Engineer: The target is a hemerythrin domain-containing protein from Actinomycetes, possibly one domain of it: MGEALRLVHDAFRRELALIRKEAAQAGPRLGAQLRVNCLTLCGGLHYHHTQEDGGMFPALAGRHPELAPVMDRLGREHERMAVLLGELQDTLSAAHPDADAVRAEVERLTGLLEEHLTYEEEQLIPFLDAPGT

The starting design is a minibinder of 63 residues: QSSSSGGDDDDVDEYIYRIIINDFLNLLAIKEAAKIILKYAKDDGLDDDEVVSMRQAAIRAIQ

A model of the two together, with the target as the first chain:
């Protein structure tokens, strides 16, 4: 199960890296490709966090009660990222979005997501791969 | 044969694995939808705001 979680997380890392590169190369006007791809990432991350908060985290913490503090931190990190994802979606959906605002928001998301995914993988993968003793 | 306790643990493992796989499949599906939207936009000469509006309308229709 840990390999599958890494696969999902690596896909998000790759998509964000592509968006970050594209945003850095954009001029004062953002093209449709960047805007659509970034909105797609925002939607994908929202779904991912919803599935974790409502499904995987409760199921794993039910089996391993010692993970309760880890799940609490991960949930708070999801809430912080949801605010940033909402801001980014609003900026990208507006007519003639501010390219500097999008670049700044993408940089903030990059930092938050990398710290979040690293912590989640370090804490959860040992339990995902463990026998159910 | 198998003990009844094995069924409960296997159900939790399968539930967790199913969530992870569905999460990955959702990402693949929305990425493919994005590619299709961008291809139609290029073929139809839509401006950038029209393309984004079309994507947002498509997402609302799914919900």
């Amino acid at each position: 199960m840990g390999e599958a979680l890494r696969l999902v997380h690596d896909a998000f890392r790759r998509e964000l890296a592509l968006i970050r590169k594209e945003a850095a190369q954009a001029g004062p006007r953002l093209g449709a490709q960047l805007r659509v791809n970034c909105l797609t990432l925002c939607g994908g991350l929202h779904y991912h966090h919803t599935q974790e908060d409502g499904g995987m985290f409760p199921a794993l913490a039910g089996r391993h009660p010692e993970l309760a503090p880890v799940m609490d931190r991960l949930g708070r990190e999801h809430e912080r990222m949801a605010v940033l994802l909402g801001e980014l979606q609003d900026t990208l959906s507006a007519a003639h979005p501010d390219a500097d605002a999008v670049r700044a928001e993408v940089e903030r998301l990059t930092g938050l997501l990398e710290e979040h995914l690293t912590y989640e993988e370090e804490q959860l993968i040992p339990f995902l791969d463990a026998p159910g003793t | 044969q198998s003990s009844s306790s094995g069924g409960d643990d296997d159900d939790v493992d399968e539930y967790i694995y199913r969530i992870i796989i569905n999460d990955f499949l959702n990402l693949l599906a929305i990425k493919e939808a994005a590619k299709i939207i961008l291809k139609y936009a290029k073929d139809d000469g839509l401006d950038d705001d029209e393309v984004v509006s079309m994507r947002q309308a498509a997402i609302r229709a799914i919900q």

How does it sit?

Analyst: The structures and effects on binding are all a prediction model's presumably reasonable guesses, not measurements. The binder's first helix lays I16, I19 and I20 around target M56, hydrogen-bonds through D23 to target H48, and sets F24 and L27 against target V8 and F12. Its second helix runs along target A32 to L39, with binder D48 and D49 forming salt bridges to target R29 and R35.

Engineer: The first round makes the binder substitutions Y15V and L27N. What happens?

Analyst: The pair is predicted to impair binding, so the starting design remains the running best. Valine loses the tyrosine's contact with target G55 and A59. Asparagine still meets target F12 and adds G44, but puts a polar amide against an aromatic ring. Either change could be responsible.

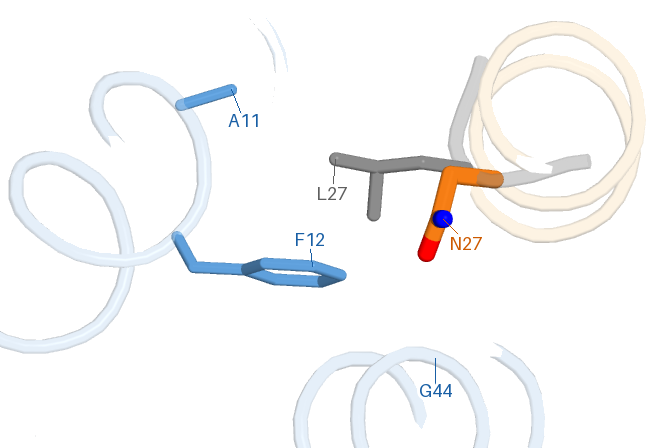
L27N near target A11, F12 and G44, with the old side chain gray, the new one orange and target residues blue. Each close-up shows one of several predicted models, with close polar atoms joined by dashes; the text counts only contacts that most of the models share.

Engineer: What about F24M with L27F?

Analyst: This is predicted to be beneficial and becomes the running best. Binder M24 touches target L7 and A11 as well as V8, while F27 extends from target F12 to A11, E15, L41 and G44. Fuller coverage of this largely nonpolar patch probably helps, though the credit cannot be divided.

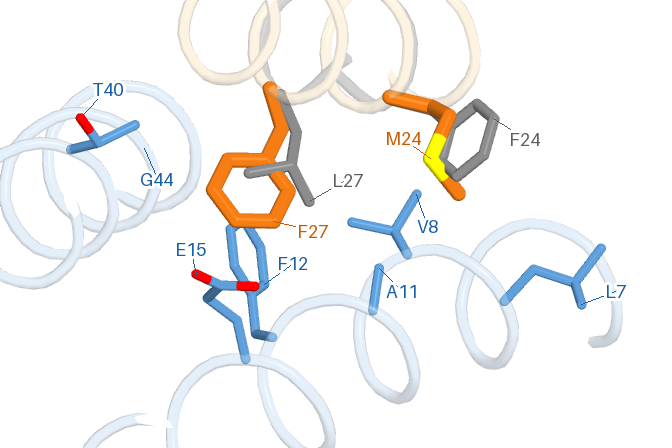
F24M and L27F among target L7, V8, A11, F12 and G44.

Engineer: Next come D23F, M24F, L38P and R55K together.

Analyst: The calculation strongly disfavors them, and they are dropped. The binder has no reliable placement, leaving no new contacts to interpret. Proline may disrupt the first helix, and phenylalanine at 23 cannot supply the side-chain hydrogen bond to target H48.

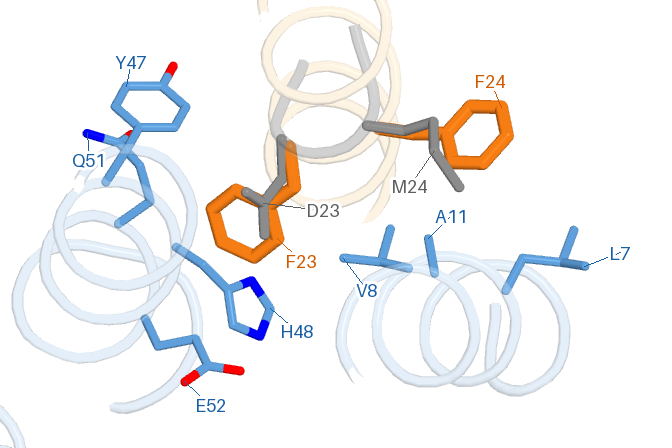
D23F and M24F with target V8, A11, Y47 and H48.

Engineer: How do D23S, N26H, F27L and V51T fare?

Analyst: They are predicted to impair binding greatly and are not kept. Leucine at 27 loses target E15, L41 and G44, and binder T51 and D48 both come away from target A32. Binder S23 and H26 retain target H48 and Y47, so the lost packing seems the likelier cause.

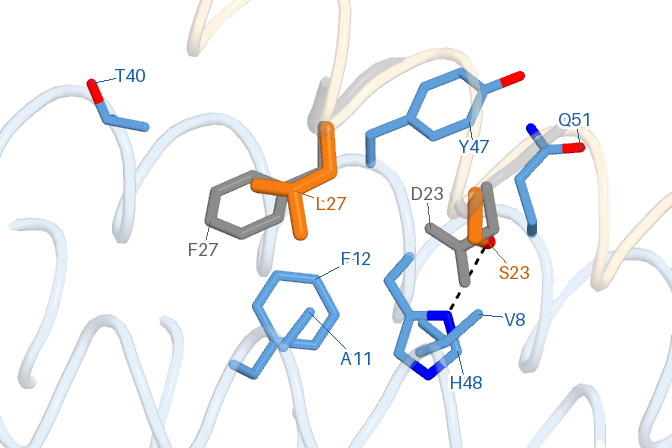
F27L and D23S beside target A11, F12 and H48.

Engineer: And I19Y with Q56R?

Analyst: A strongly deleterious effect is predicted, so the running best stands. Tyrosine keeps target Q51 and G55 but loses M56, perhaps because its ring cannot sit where isoleucine does. Arginine gains a hydrogen bond to target S93, while binder D49 loses its contact with target A95.

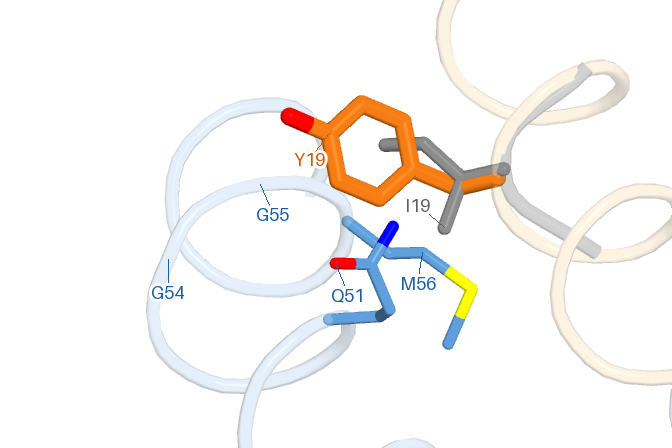
I19Y near target Q51, G55 and M56.

Engineer: What do D13L and Q56L do?

Analyst: They are disfavored by the calculation and set aside. Binder L56 rests against target L39, but L13 gives up the salt bridge to target R63, and binder D9 loses its hydrogen bond to that arginine too. The polar losses may outweigh the added nonpolar contact.

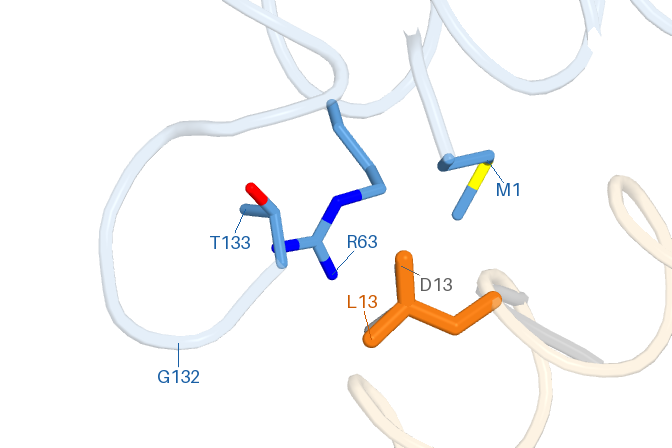
D13L with target M1, R63 and T133.

Engineer: The next round pairs I16M with I30T.

Analyst: It is predicted to be neutral, and neither is carried forward. The longer methionine keeps target M1, M56 and A59 and also reaches L60 and L128. Threonine only grazes target T40, where isoleucine makes steady contact. The effects may cancel, or both may be small.

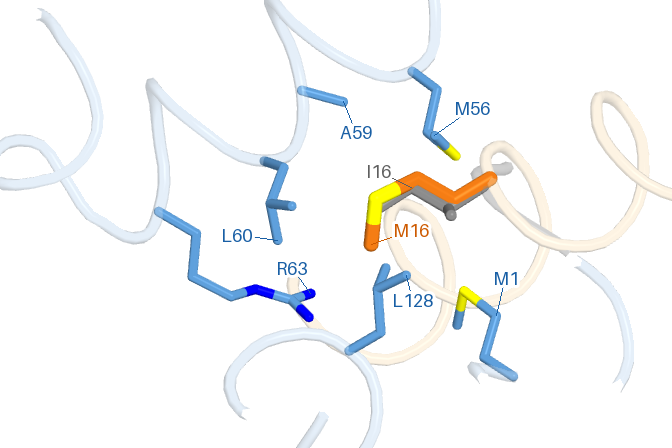
I16M among target M1, M56, A59, L60 and L128.

Engineer: What if D48N and D49N are made together?

Analyst: Binding is predicted to be impaired, so both aspartates stay. The asparagines hydrogen-bond to the target backbone, but the salt bridge from binder 49 to target R35 becomes a hydrogen bond from an uncharged amide. Removing both negative charges near target arginines plausibly costs attraction.

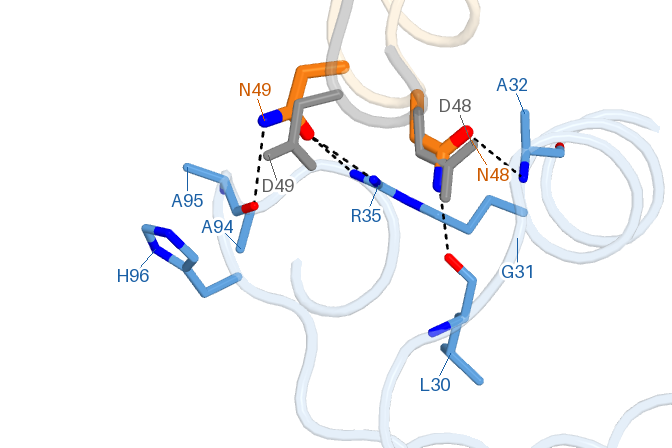
D48N and D49N beside target L30, A32, R35 and A95.

Engineer: How about I19L and R55Y?

Analyst: The calculation favors them, giving a new running best. Leucine keeps the same partners, target Q51, G55 and M56. Tyrosine retains target V36 and L39 and the hydrogen bond to T40, and now lies against T40 too, though arginine's backbone bond is gone. A ring with a hydroxyl may suit this mixed surface. Binder D23 also gains a hydrogen bond to target Q51, and neither substitution can claim the gain alone.

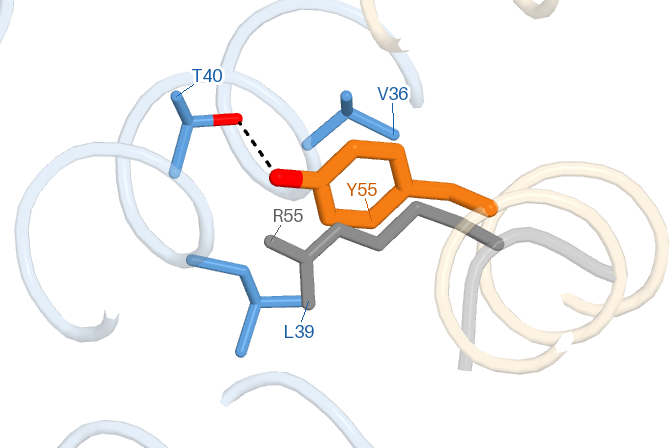
R55Y with target V36, L39 and T40.

Engineer: From there, what do Y17F and I30A give?

Analyst: Predicted binding is essentially unchanged, and the running best stays. Binder F17 holds target M1 but loses A4, while A30 loses target G43 and scarcely reaches T40. Those contacts appear to contribute little.

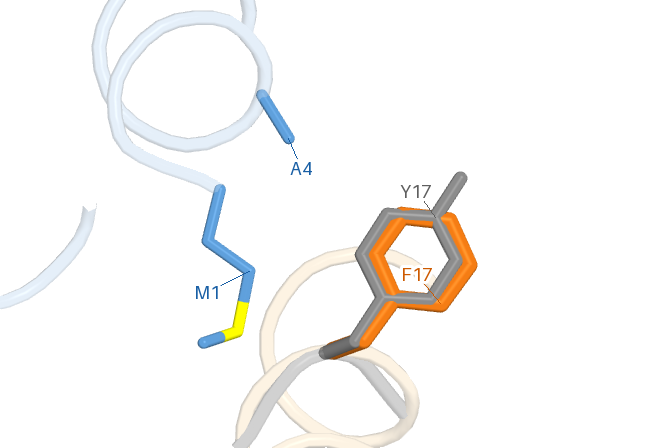
Y17F next to target M1 and A4.

Engineer: And I16A with L38M?

Analyst: That combination is predicted to be deleterious and is discarded. Alanine keeps only target M56, losing M1 and A59, and the salt bridge from binder D13 to target R63 disappears. Methionine preserves leucine's contacts with target A32, Q33 and V36, so suspicion falls mainly on the shortened side chain at 16.

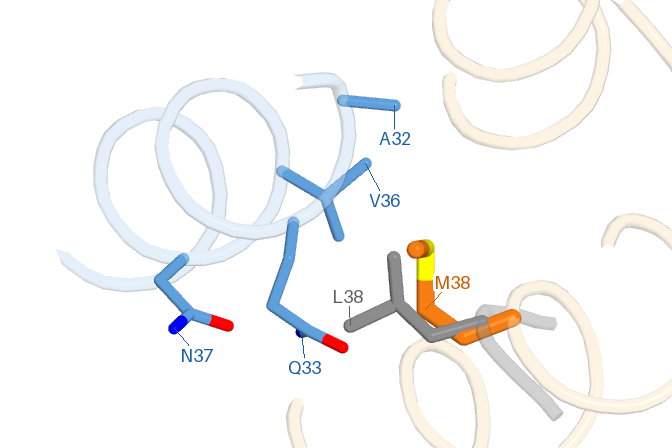
L38M near target A32, Q33 and V36.

Engineer: What comes of D13Q and N26W?

Analyst: The calculation is indifferent to them, so neither is adopted. Tryptophan meets target Y47 as asparagine does. Glutamine keeps target M1 but loses the salt bridge to R63, suggesting that the bridge is dispensable, unless tryptophan compensates.

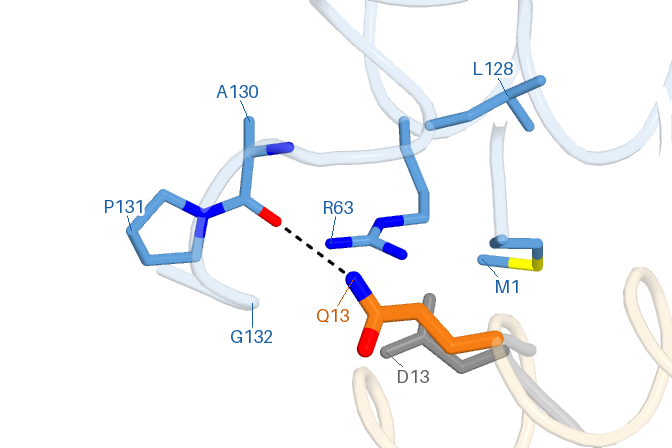
D13Q beside target M1 and R63.

Engineer: This round combines Q1F, D23S, N26Y and D49N.

Analyst: Together they are predicted to improve binding, and all join the running best. Binder Y26 adds target G44 to Y47, and S23 keeps the hydrogen bond to target H48 while losing Q51. Binder N49 trades its salt bridge for hydrogen bonds to target R35 and the A95 backbone. Position 1 has no lasting contact either way. The tyrosine may help, but it is not isolated. D23S and D49N also appear in disfavored sets, so a group's result need not apply to each member.

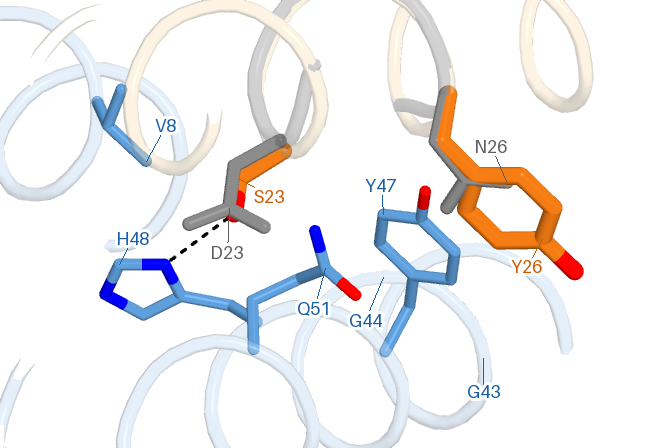
D23S and N26Y among target G44, Y47, H48 and Q51.

Engineer: What about D8S and I16L?

Analyst: The predicted effect is neutral, and they are left out. Binder position 8 has no stable partner before or after. Leucine keeps target M1 and M56 and exchanges A59 for L60, consistent with a site that accepts several sizable nonpolar side chains.

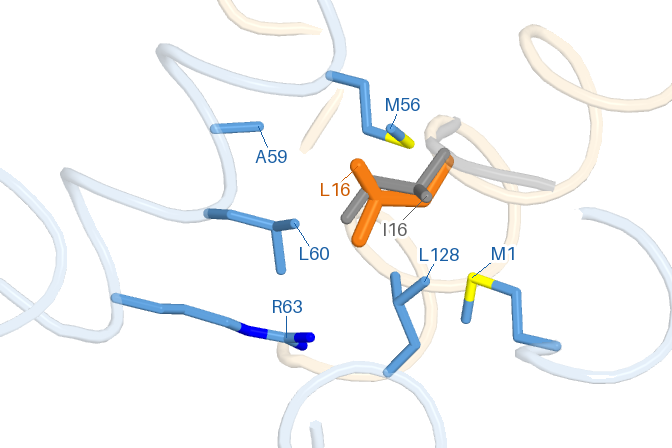
I16L with target M1, M56, A59 and L60.

Engineer: How do Y17F, L19D, K31I and Y55F turn out?

Analyst: The set is disfavored by the calculation and not retained. Aspartate bonds to the backbone of target M56 but gives up leucine's packing. Isoleucine loses the salt bridge to target E15, and binder F55 keeps its packing without the hydrogen bond to target T40. Binder F17 preserves its contacts, so the other changes are likelier contributors.

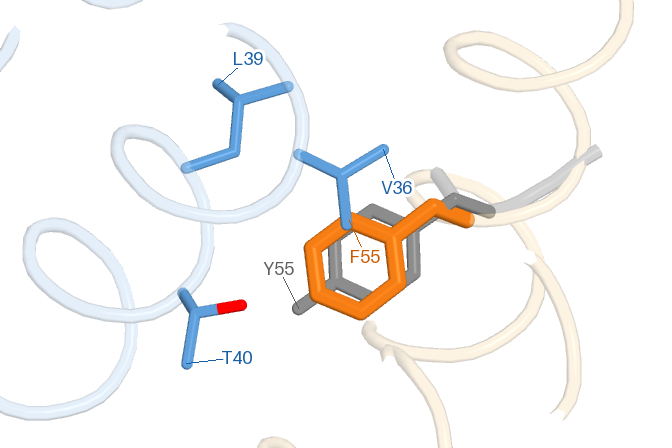
Y55F against target V36, L39 and T40.

Engineer: And V52K with Q56H?

Analyst: A large impairment of binding is predicted, leaving the running best in place. Lysine abandons valine's contact with target R35, possibly repelled by its positive charge, and binder N49 loses its bond to that arginine. Histidine loses the hydrogen bond to target S93 and only brushes L39.

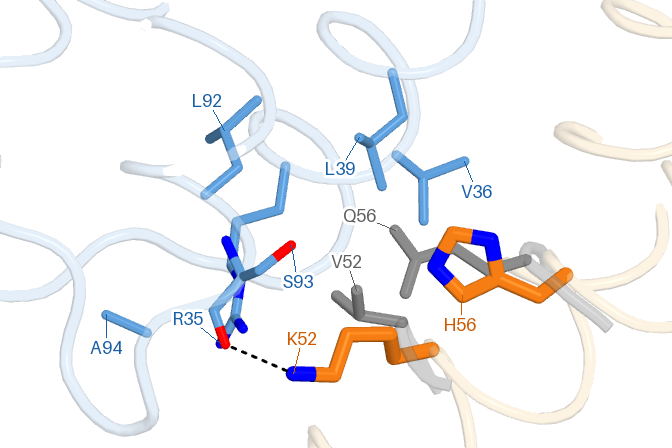
V52K and Q56H near target R35, L39 and S93.

Engineer: What do G7F and I30L change?

Analyst: They are predicted to be neutral and are not taken up. Binder position 7 makes no persistent contact with either residue. Leucine keeps target G43 but loses T40, again suggesting that binder position 30 is tolerant.

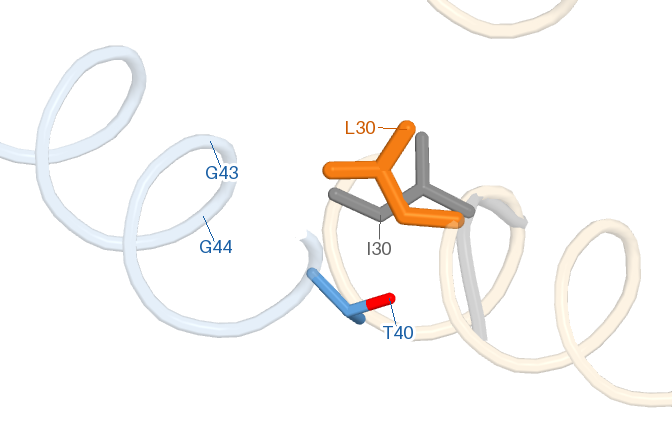
I30L beside target T40, G43 and G44.

Engineer: Which design is best overall?

Analyst: The one carrying Q1F, I19L, D23S, F24M, N26Y, L27F, D49N and R55Y. The calculation favors it far above the start, and its interface is confidently predicted. Its sequence is: FSSSSGGDDDDVDEYIYRLIINSMLYFLAIKEAAKIILKYAKDDGLDDNEVVSMYQAAIRAIQ

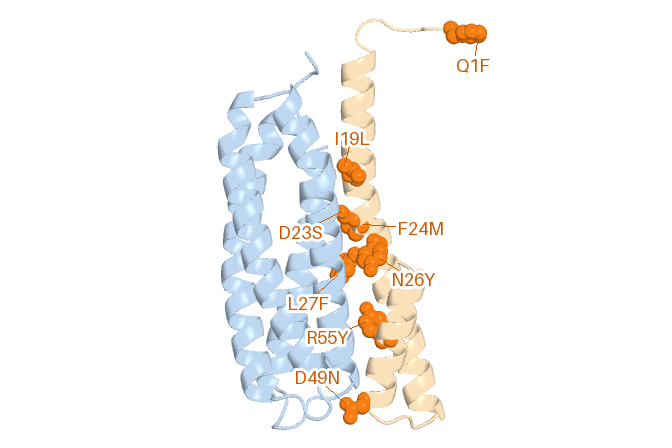
The whole final complex, with the target pale blue, the binder pale orange and side chains that differ from the start as orange spheres.

Engineer: So what does this target want from a binder?

Analyst: The predictions favor a nonpolar face on the first helix, although grouped substitutions make each preference an inference. That means sizable aliphatic residues at binder 16, 19 and 20 around target M56, methionine at 24 and phenylalanine at 27 over target V8, A11 and F12, and tyrosines at 15 and 26. A small hydrogen-bonding residue at binder 23 suits target H48, and lysine at 31 pairs with target E15.

On the binder's second helix, they favor D48 and N49 near target R29 and R35, valines at 51 and 52, Y55 bonded to target T40, and Q56 bonded to target S93. Binder position 30 looks permissive. The disfavored designs suggest avoiding alanine at 16, tyrosine or aspartate at 19, smaller residues at 27, proline within a helix, removal of both charges at 48 and 49, and a positive charge beside target R35.